Designing a minibinder against a DUF960 family protein

The target is a DUF960 family protein from Brochothrix thermosphacta.

Target sequence: MIDKYVTRVAHTEIPFVLQQLIWRLYERGYPETKKQDYLQVFIINREEGYTKITMKQERPMEKQVIPINQLFDFNGSVWLIKENEYIVMMLPSDY

Starting minibinder: MNVKNEDGEPLMDPKVYKEDGELVVEIYMERGDREYTVVVRSRDAEEVKRRARELVMKRARELGIPEWRADVFLAAVEVLVENAAQ

Structure prediction before any mutation:
Amino acid sequence: MIDKYVTRVAHTEIPFVLQQLIWRLYERGYPETKKQDYLQVFIINREEGYTKITMKQERPMEKQVIPINQLFDFNGSVWLIKENEYIVMMLPSDY
Amino acid sequence: MNVKNEDGEPLMDPKVYKEDGELVVEIYMERGDREYTVVVRSRDAEEVKRRARELVMKRARELGIPEWRADVFLAAVEVLVENAAQ
Repeated sequence: MIDKYVTRVAHTEIPFVLQQLIWRLYERGYPETKKQDYLQVFIINREEGYTKITMKQERPMEKQVIPINQLFDFNGSVWLIKENEYIVMMLPSDY
Repeated sequence: MNVKNEDGEPLMDPKVYKEDGELVVEIYMERGDREYTVVVRSRDAEEVKRRARELVMKRARELGIPEWRADVFLAAVEVLVENAAQ
């Protein structure tokens, strides 16, 4: 079990339900592989009537697009950065 | 909702609320000319999540909705239930 943290800015800016969904997607991983890079990038785009979540990593190169019939009051990028014994949810501006 | 994907045009629309001390999950599911409504209610959030997952996965299979798509949708439903149970 790894300890999970959220920066104050990320906690304030990201709707709670979206934060929980991002954690669930991280735990679920990619369809093609279980290997996860230390950096996971979630790009949240509001579309007409739905939200598009793009989850991606560099090593190995993986990307999945998850359309959700739900609107969240957030538009932008969220990073999960894994350190040795913990993982932090943050906005790019927190880095 | 107009979620576009290559396997068709499924719609899965959740409502989660409390009524008389019970957690209620109502999920409208549609693909093509077929539709289902899943209704689960219980005072126990874990029971609601378990039954919702069971029923949604069953109906997703019957509608030809990919399992991963239903699983992602259920992740959102489960979070909504947890928030309502608070």

All structures and outcomes here come from a prediction model rather than measurement, and real binding may differ.

The first round makes the substitution N2→D in the binder's opening loop, where the asparagine grazes the target's Y50. Predicted binding is essentially unchanged, and the starting design stays. The aspartate finds no lasting partner, so that light touch probably matters little.

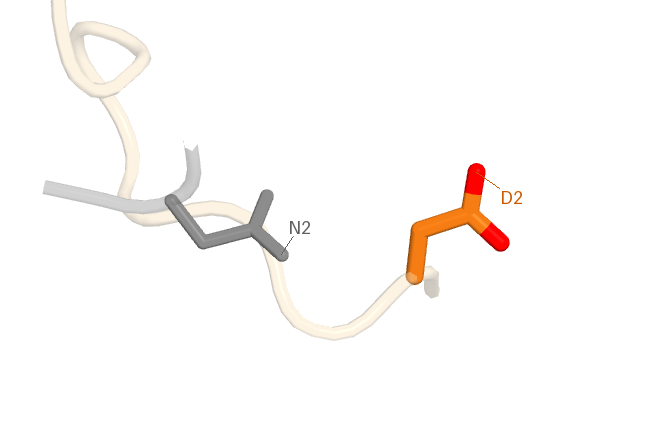
N2→D with the old binder laid onto the new pose, the old side chain gray and the new one orange; target residues are blue in close-ups, though none is near enough here. These views use one predicted model apiece and draw its polar contacts as dashes; the description keeps to bonds found in a majority of the models.

Next comes E78→M in the binder's second helix, replacing a glutamate that forms a salt bridge with the target's R24. This is predicted to impair binding, and the model cannot place the variant reliably. Methionine has no charge to offer the arginine, which is the likely problem.

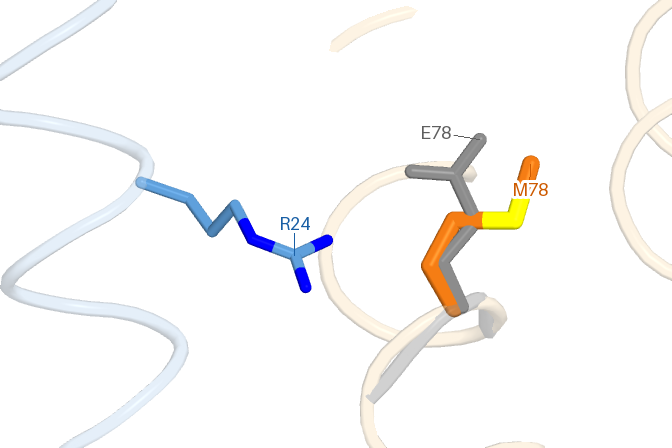
E78→M beside the target's R24, with the variant laid onto the earlier pose.

On the same helix, L80→H changes a leucine that brushes the target's V17 and Q70. The variant is a poorer predicted binder, with an uncertain pose. A polar ring may suit this spot less well than a hydrophobic chain.

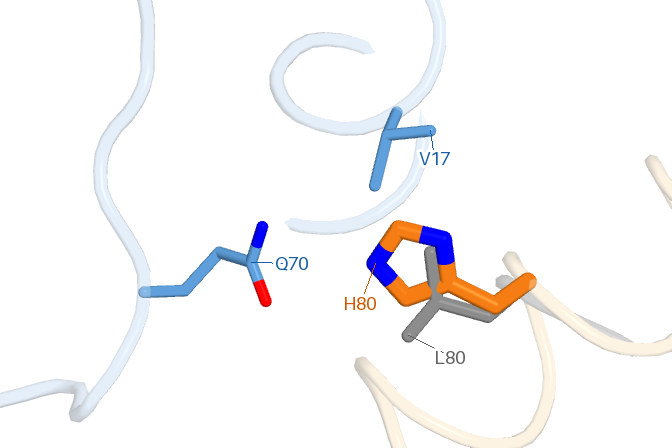
L80→H with the target's V17 and Q70, the variant laid onto the earlier pose.

L11→F alters the binder's first strand, where the leucine just reaches the target's N69. Binding is expected to stay about the same, and the substitution is not kept. Phenylalanine makes the same faint contact, so its extra bulk seems to go unused.

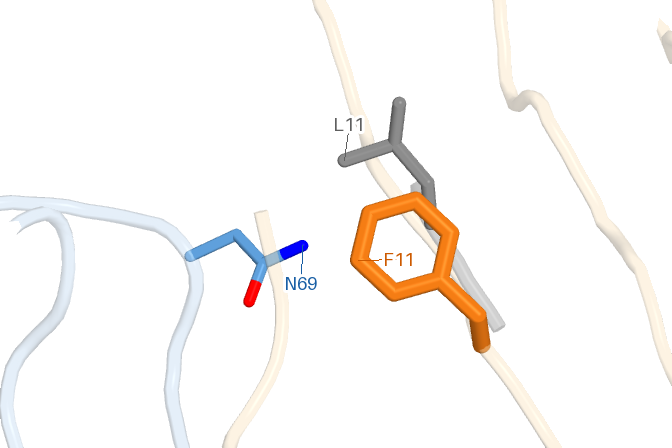
L11→F near the target's N69.

Further along that strand, D13→S replaces an aspartate with no consistent target contact. The result is expected to be a much stronger binder and becomes the best design so far. Serine rests against the target's P67. The binder's P14 now meets the target's I68 and forms a backbone-to-backbone hydrogen bond with N69, while the binder's K15 also leans on N69. Trading an unpaired charge for a small neutral side chain probably lets the strand settle against this partly hydrophobic stretch.

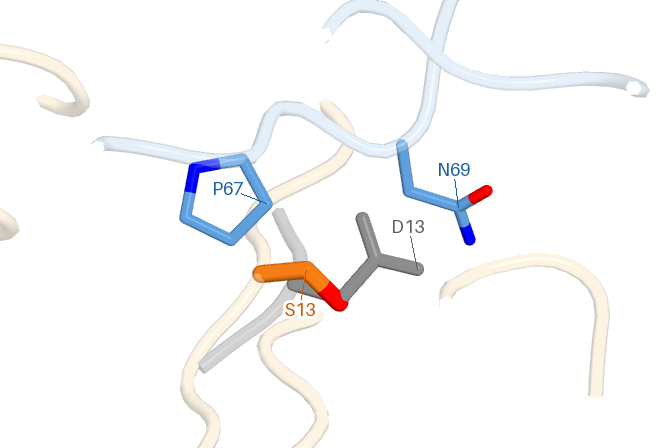
D13→S with the target's P67 and N69, the old binder laid onto the new pose.

With S13 in place, P14→F changes the proline that sits against the target's I68 and bonds to the backbone of N69. This is predicted to impair binding severely. Phenylalanine still reaches I68, but the backbone bond goes, as do the binder's neighboring contacts: S13 with P67, K15 with N69, and a backbone hydrogen bond from V16 to Q70. Proline's compact, rigid ring may be what keeps this segment aligned.

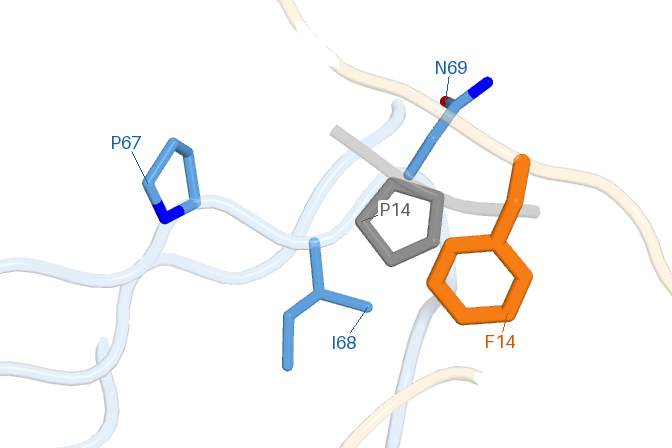
P14→F with the target's P67, I68 and N69.

The next round combines K4→A, S13→N and D71→S. The loop lysine skims the target's Y50, the serine touches P67, and the aspartate, in the second helix, lies against R28 in a salt bridge. Together they give a far poorer predicted binder. A4 has no regular partner, N13 shifts to the target's N69, and S71 offers R28 only a hydrogen bond. The binder's P14 and K15 also lose their contacts. Either the disturbed strand or the missing charge could be responsible.

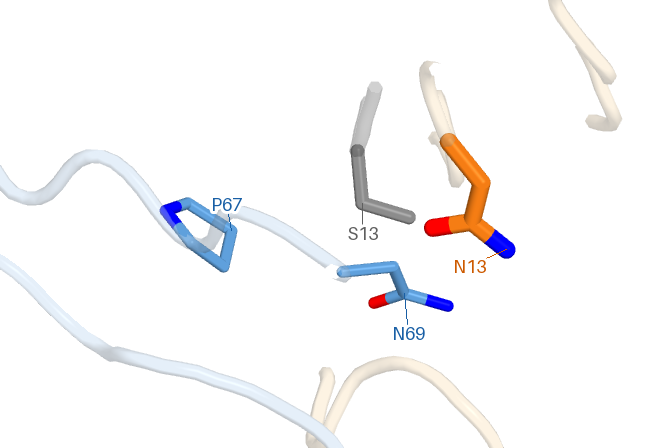
S13→N with the target's P67 and N69.

M12→F swaps a first-strand methionine that only grazes the target's P67. A much weaker binder is expected. Phenylalanine grazes P67 too, and the binder's L11 gains contact with it, but the binder's S13 leaves P67, K15 leaves N69, and D71 no longer nestles against R28. The stiff ring may nudge the binder out of position.

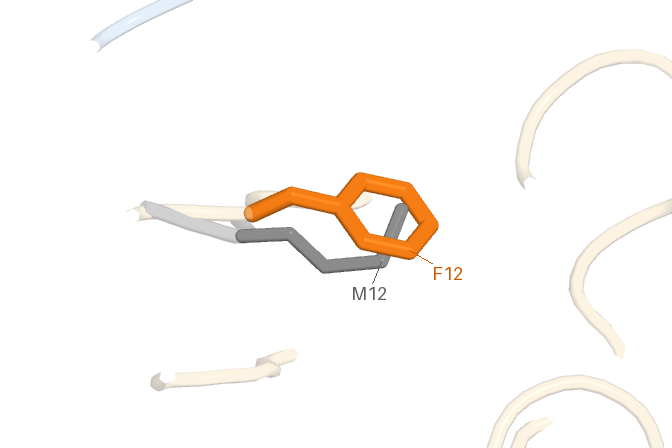
M12→F, with no target residue near enough to draw.

V3→L, P14→D and K18→R arrive together. The loop valine touches the target's Y50, P67 and N69, the proline holds I68 and N69, and the first-strand lysine has no stable partner. The set is predicted to impair binding. Neither L3 nor R18 engages the target, and D14 has a backbone hydrogen bond to N69 but misses I68. The binder's S13, K15 and V16 lose their contacts too, echoing the earlier proline replacement, although the loss at V3 could also contribute.

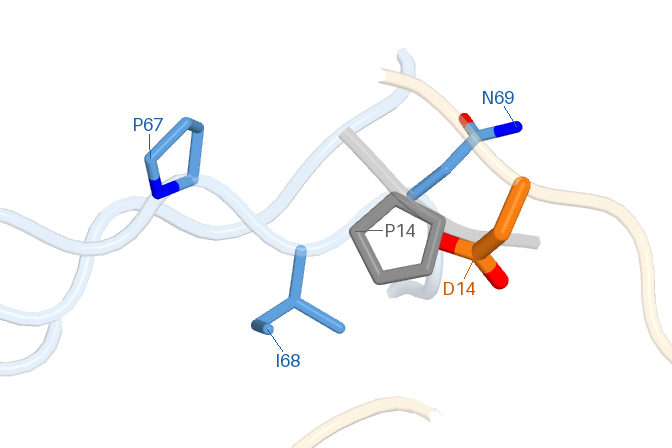
P14→D with the target's P67, I68 and N69.

V79→I enlarges a second-helix valine that fits against Q20, L21 and R24 on a target helix. Predicted binding falls sharply. Isoleucine keeps Q20 and R24 but misses L21. The binder's S13 trades P67 for a hydrogen bond to the N69 backbone, A75 and L80 pick up R24 and Q70 respectively, and D71 sits less closely against R28. The rearrangement suggests a site too snug for an extra carbon.

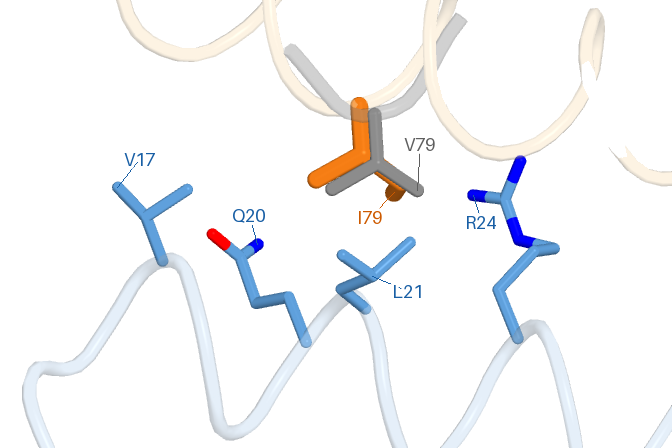
V79→I with the target's V17, Q20, L21 and R24.

P14→L returns to the proline that contacts the target's I68 and N69. This variant is a much poorer predicted binder. Leucine retains I68 without the backbone bond. The binder's S13 leaves P67 to hydrogen-bond with N69, and K15 loses N69. As with phenylalanine, hydrophobicity alone apparently cannot stand in for proline's shape.

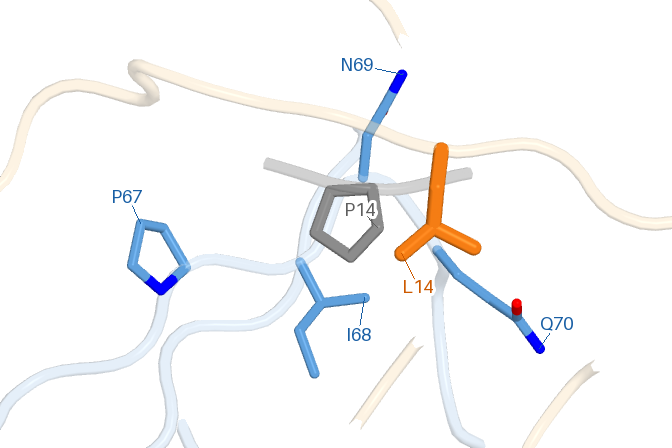
P14→L with the target's P67, I68, N69 and Q70.

Next door, K15→Y replaces the lysine lying along the target's N69. It is expected to be a weaker binder. Tyrosine keeps that contact, but the binder's S13 slips off P67 and D71 loses its close fit with R28. A broad ring may be harder to accommodate than a flexible chain.

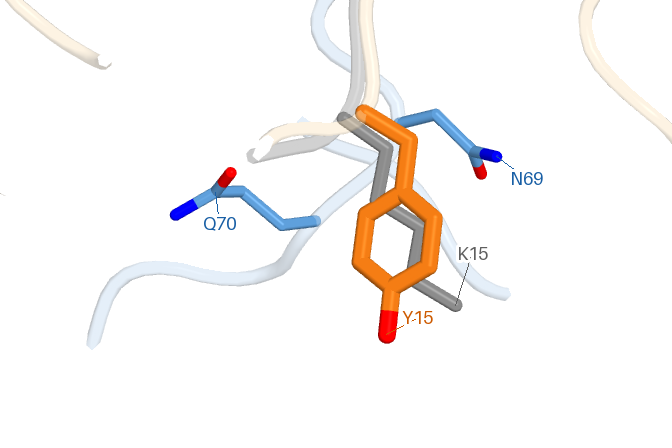
K15→Y with the target's N69 and Q70.

D71→Y changes only the aspartate that lies against and pairs with the target's R28. The substitution is predicted to impair binding. Tyrosine still touches the arginine but cannot form a salt bridge, suggesting that the charge is what counts.

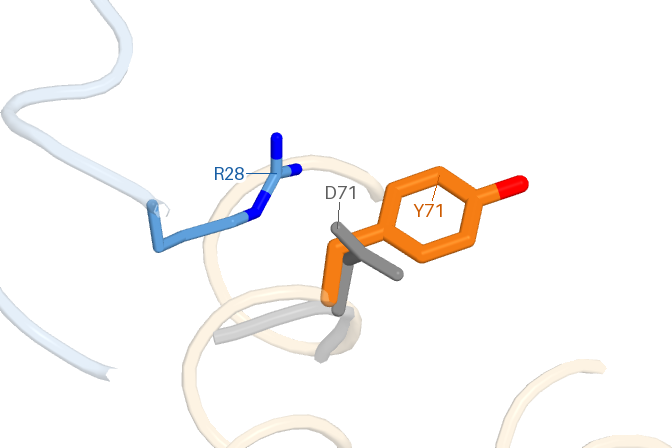
D71→Y beside the target's R28.

Another round joins V16→A in the first strand with A76→S and E82→D in the second helix. The valine's backbone hydrogen-bonds to the target's Q70, the alanine lightly meets L21 and I66, and the glutamate pairs with R24. The model expects a far weaker binder and finds no dependable pose. A hydroxyl among hydrophobic residues, a shorter acid or a poorer strand former could each contribute.

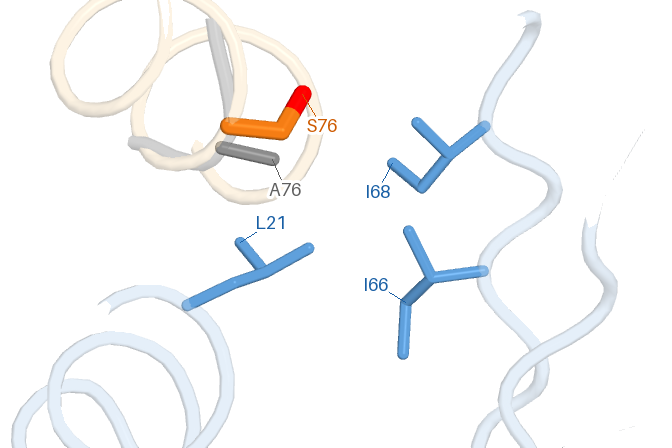
A76→S with the target's L21, I66 and I68.

L11→I, D71→L and E78→D follow. The leucine now grazes the target's P67, while the acids form salt bridges with R28 and R24 respectively. The combination is predicted to impair binding greatly. I11 loses touch, and L71 and D78 only skim their arginines. Losing the salt bridges is a plausible cause, with one side chain uncharged and the other perhaps too short, though their effects cannot be separated.

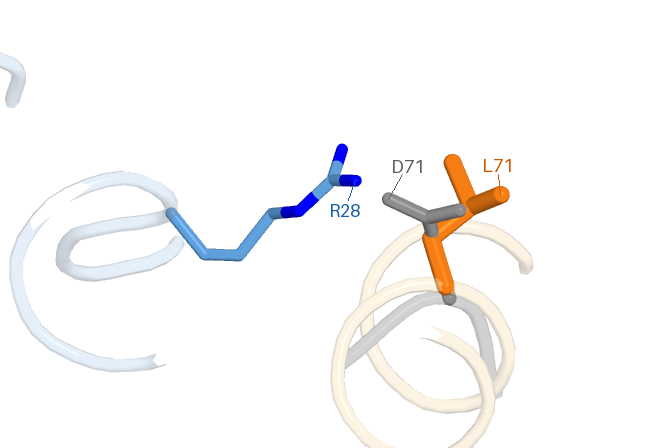
D71→L beside the target's R28.

K4→R, A75→Q and V79→S change the lysine near the target's Y50, a second-helix alanine against R28, and the valine against Q20, L21 and R24. The outcome is a far poorer predicted binder with no trustworthy pose. Glutamine might crowd the helix face and serine might leave L21 poorly covered, but neither is tested alone.

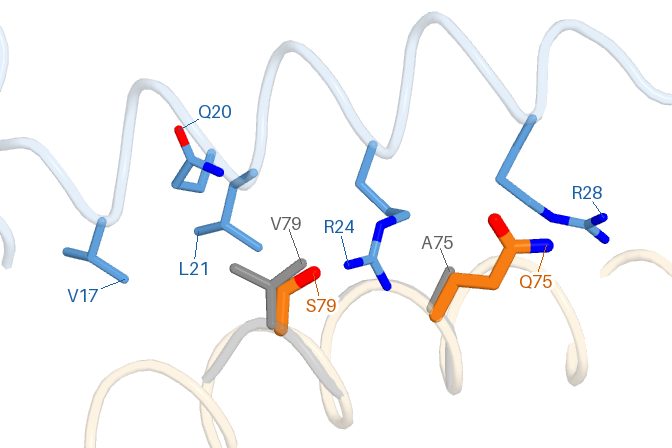
V79→S and A75→Q with the target's V17, Q20, L21, R24 and R28, the variant laid onto the earlier pose.

E9→L replaces a glutamate in the opening loop that has no regular target partner. It is predicted to improve binding and joins S13 in the best design so far. Leucine makes no lasting contact either, but the binder's E6 now meets the target's K52, and D7 rests on V65 and hydrogen-bonds to its backbone. The benefit seems indirect, perhaps a change in how the loop lies.

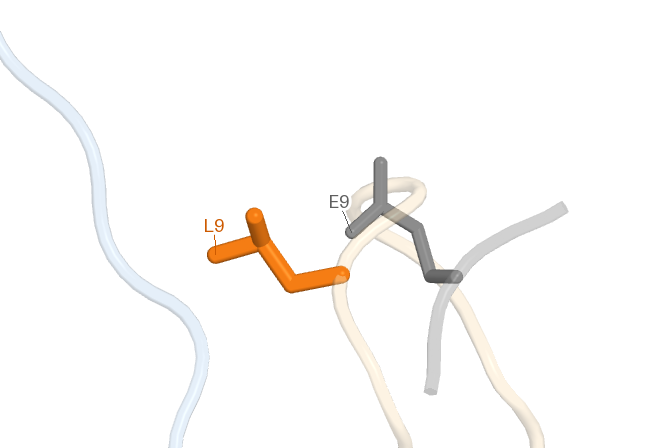
E9→L, with no target residue near enough to draw.

R53→Q, W68→Y and N83→L are then made on that design. The arginine, in the binder's first helix, sits near the like-charged R28 of the target. In the second helix, the tryptophan touches the target's P31 and the asparagine touches V17. A much weaker binder is expected. Q53 leaves R28, Y68 keeps P31 and hydrogen-bonds to the target's E32, and L83 reaches the target's F16, V17 and Q20. The binder's V3 gains N69, but E6 and D7 lose their new contacts. The local changes look favorable and do not readily explain so large a drop.

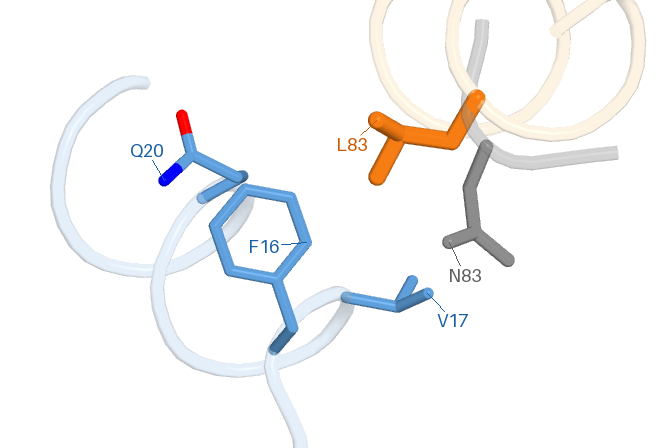
N83→L with the target's F16, V17 and Q20.

T37→N, P66→E and A75→G come next. The threonine, in the third strand, and the proline, in a loop, have no persistent target contact, while the alanine lies against the target's R24 and R28. This better predicted binder becomes the best design so far. The binder's N37 and E66 remain unengaged, and G75 only brushes the arginines. The opening loop shifts: M1 meets the target's Y50, L9 meets K63, and E6 forms a salt bridge with K63, while the contacts with K52 and V65 disappear. Glycine may give the arginines room, but no single substitution can take the credit.

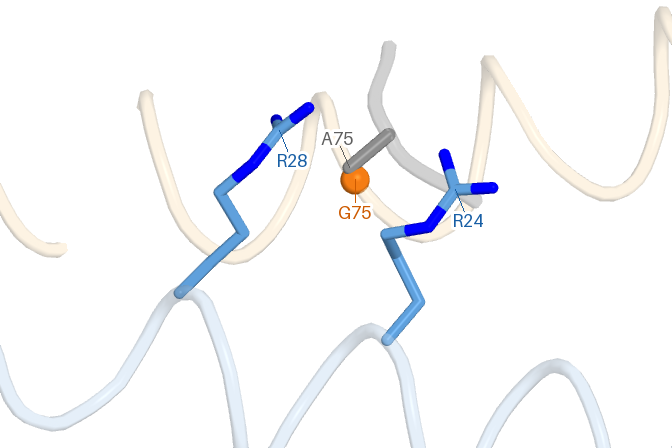
A75→G with the target's R24 and R28.

The best design overall carries E9→L, D13→S, T37→N, P66→E and A75→G. It is expected to be a far stronger binder than the start, and its interface is modelled with confidence.

Final sequence: MNVKNEDGLPLMSPKVYKEDGELVVEIYMERGDREYNVVVRSRDAEEVKRRARELVMKRARELGIEEWRADVFLGAVEVLVENAAQ

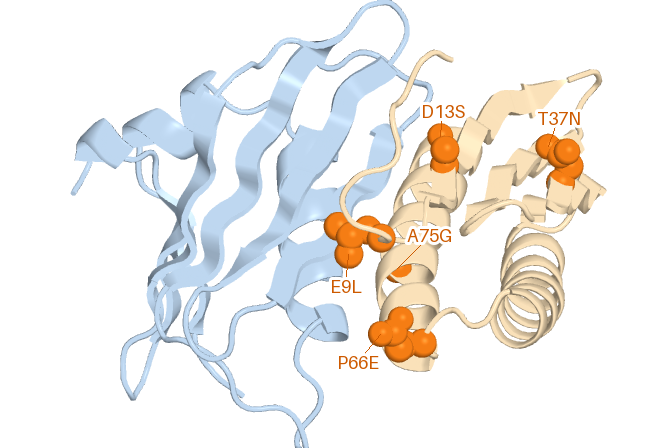
The final complex, with the target pale blue, the binder pale orange and the side chains that differ from the start as orange spheres.

The predictions favor a binder that holds both the target's arginine-bearing helix and its stretch from P67 to N69. On the helix, R24 and R28 call for acids, supplied by the binder's D71, E78 and E82. Valine at binder position 79 fits against the target's L21, with the binder's V72, F73 and L80 adding hydrophobic contact nearby, and position 75 is small in every favored design.

Along P67 to N69, the predictions favor a small neutral serine at binder position 13, proline at 14 and lysine at 15. In the opening loop, the binder's M1 and V3 cover the target's Y50 and P67, and leucine is preferred to glutamate at position 9. The changes to avoid are removing the acids that face the arginines, replacing the binder's P14, enlarging its V79, and putting aromatic rings at positions 12 or 15.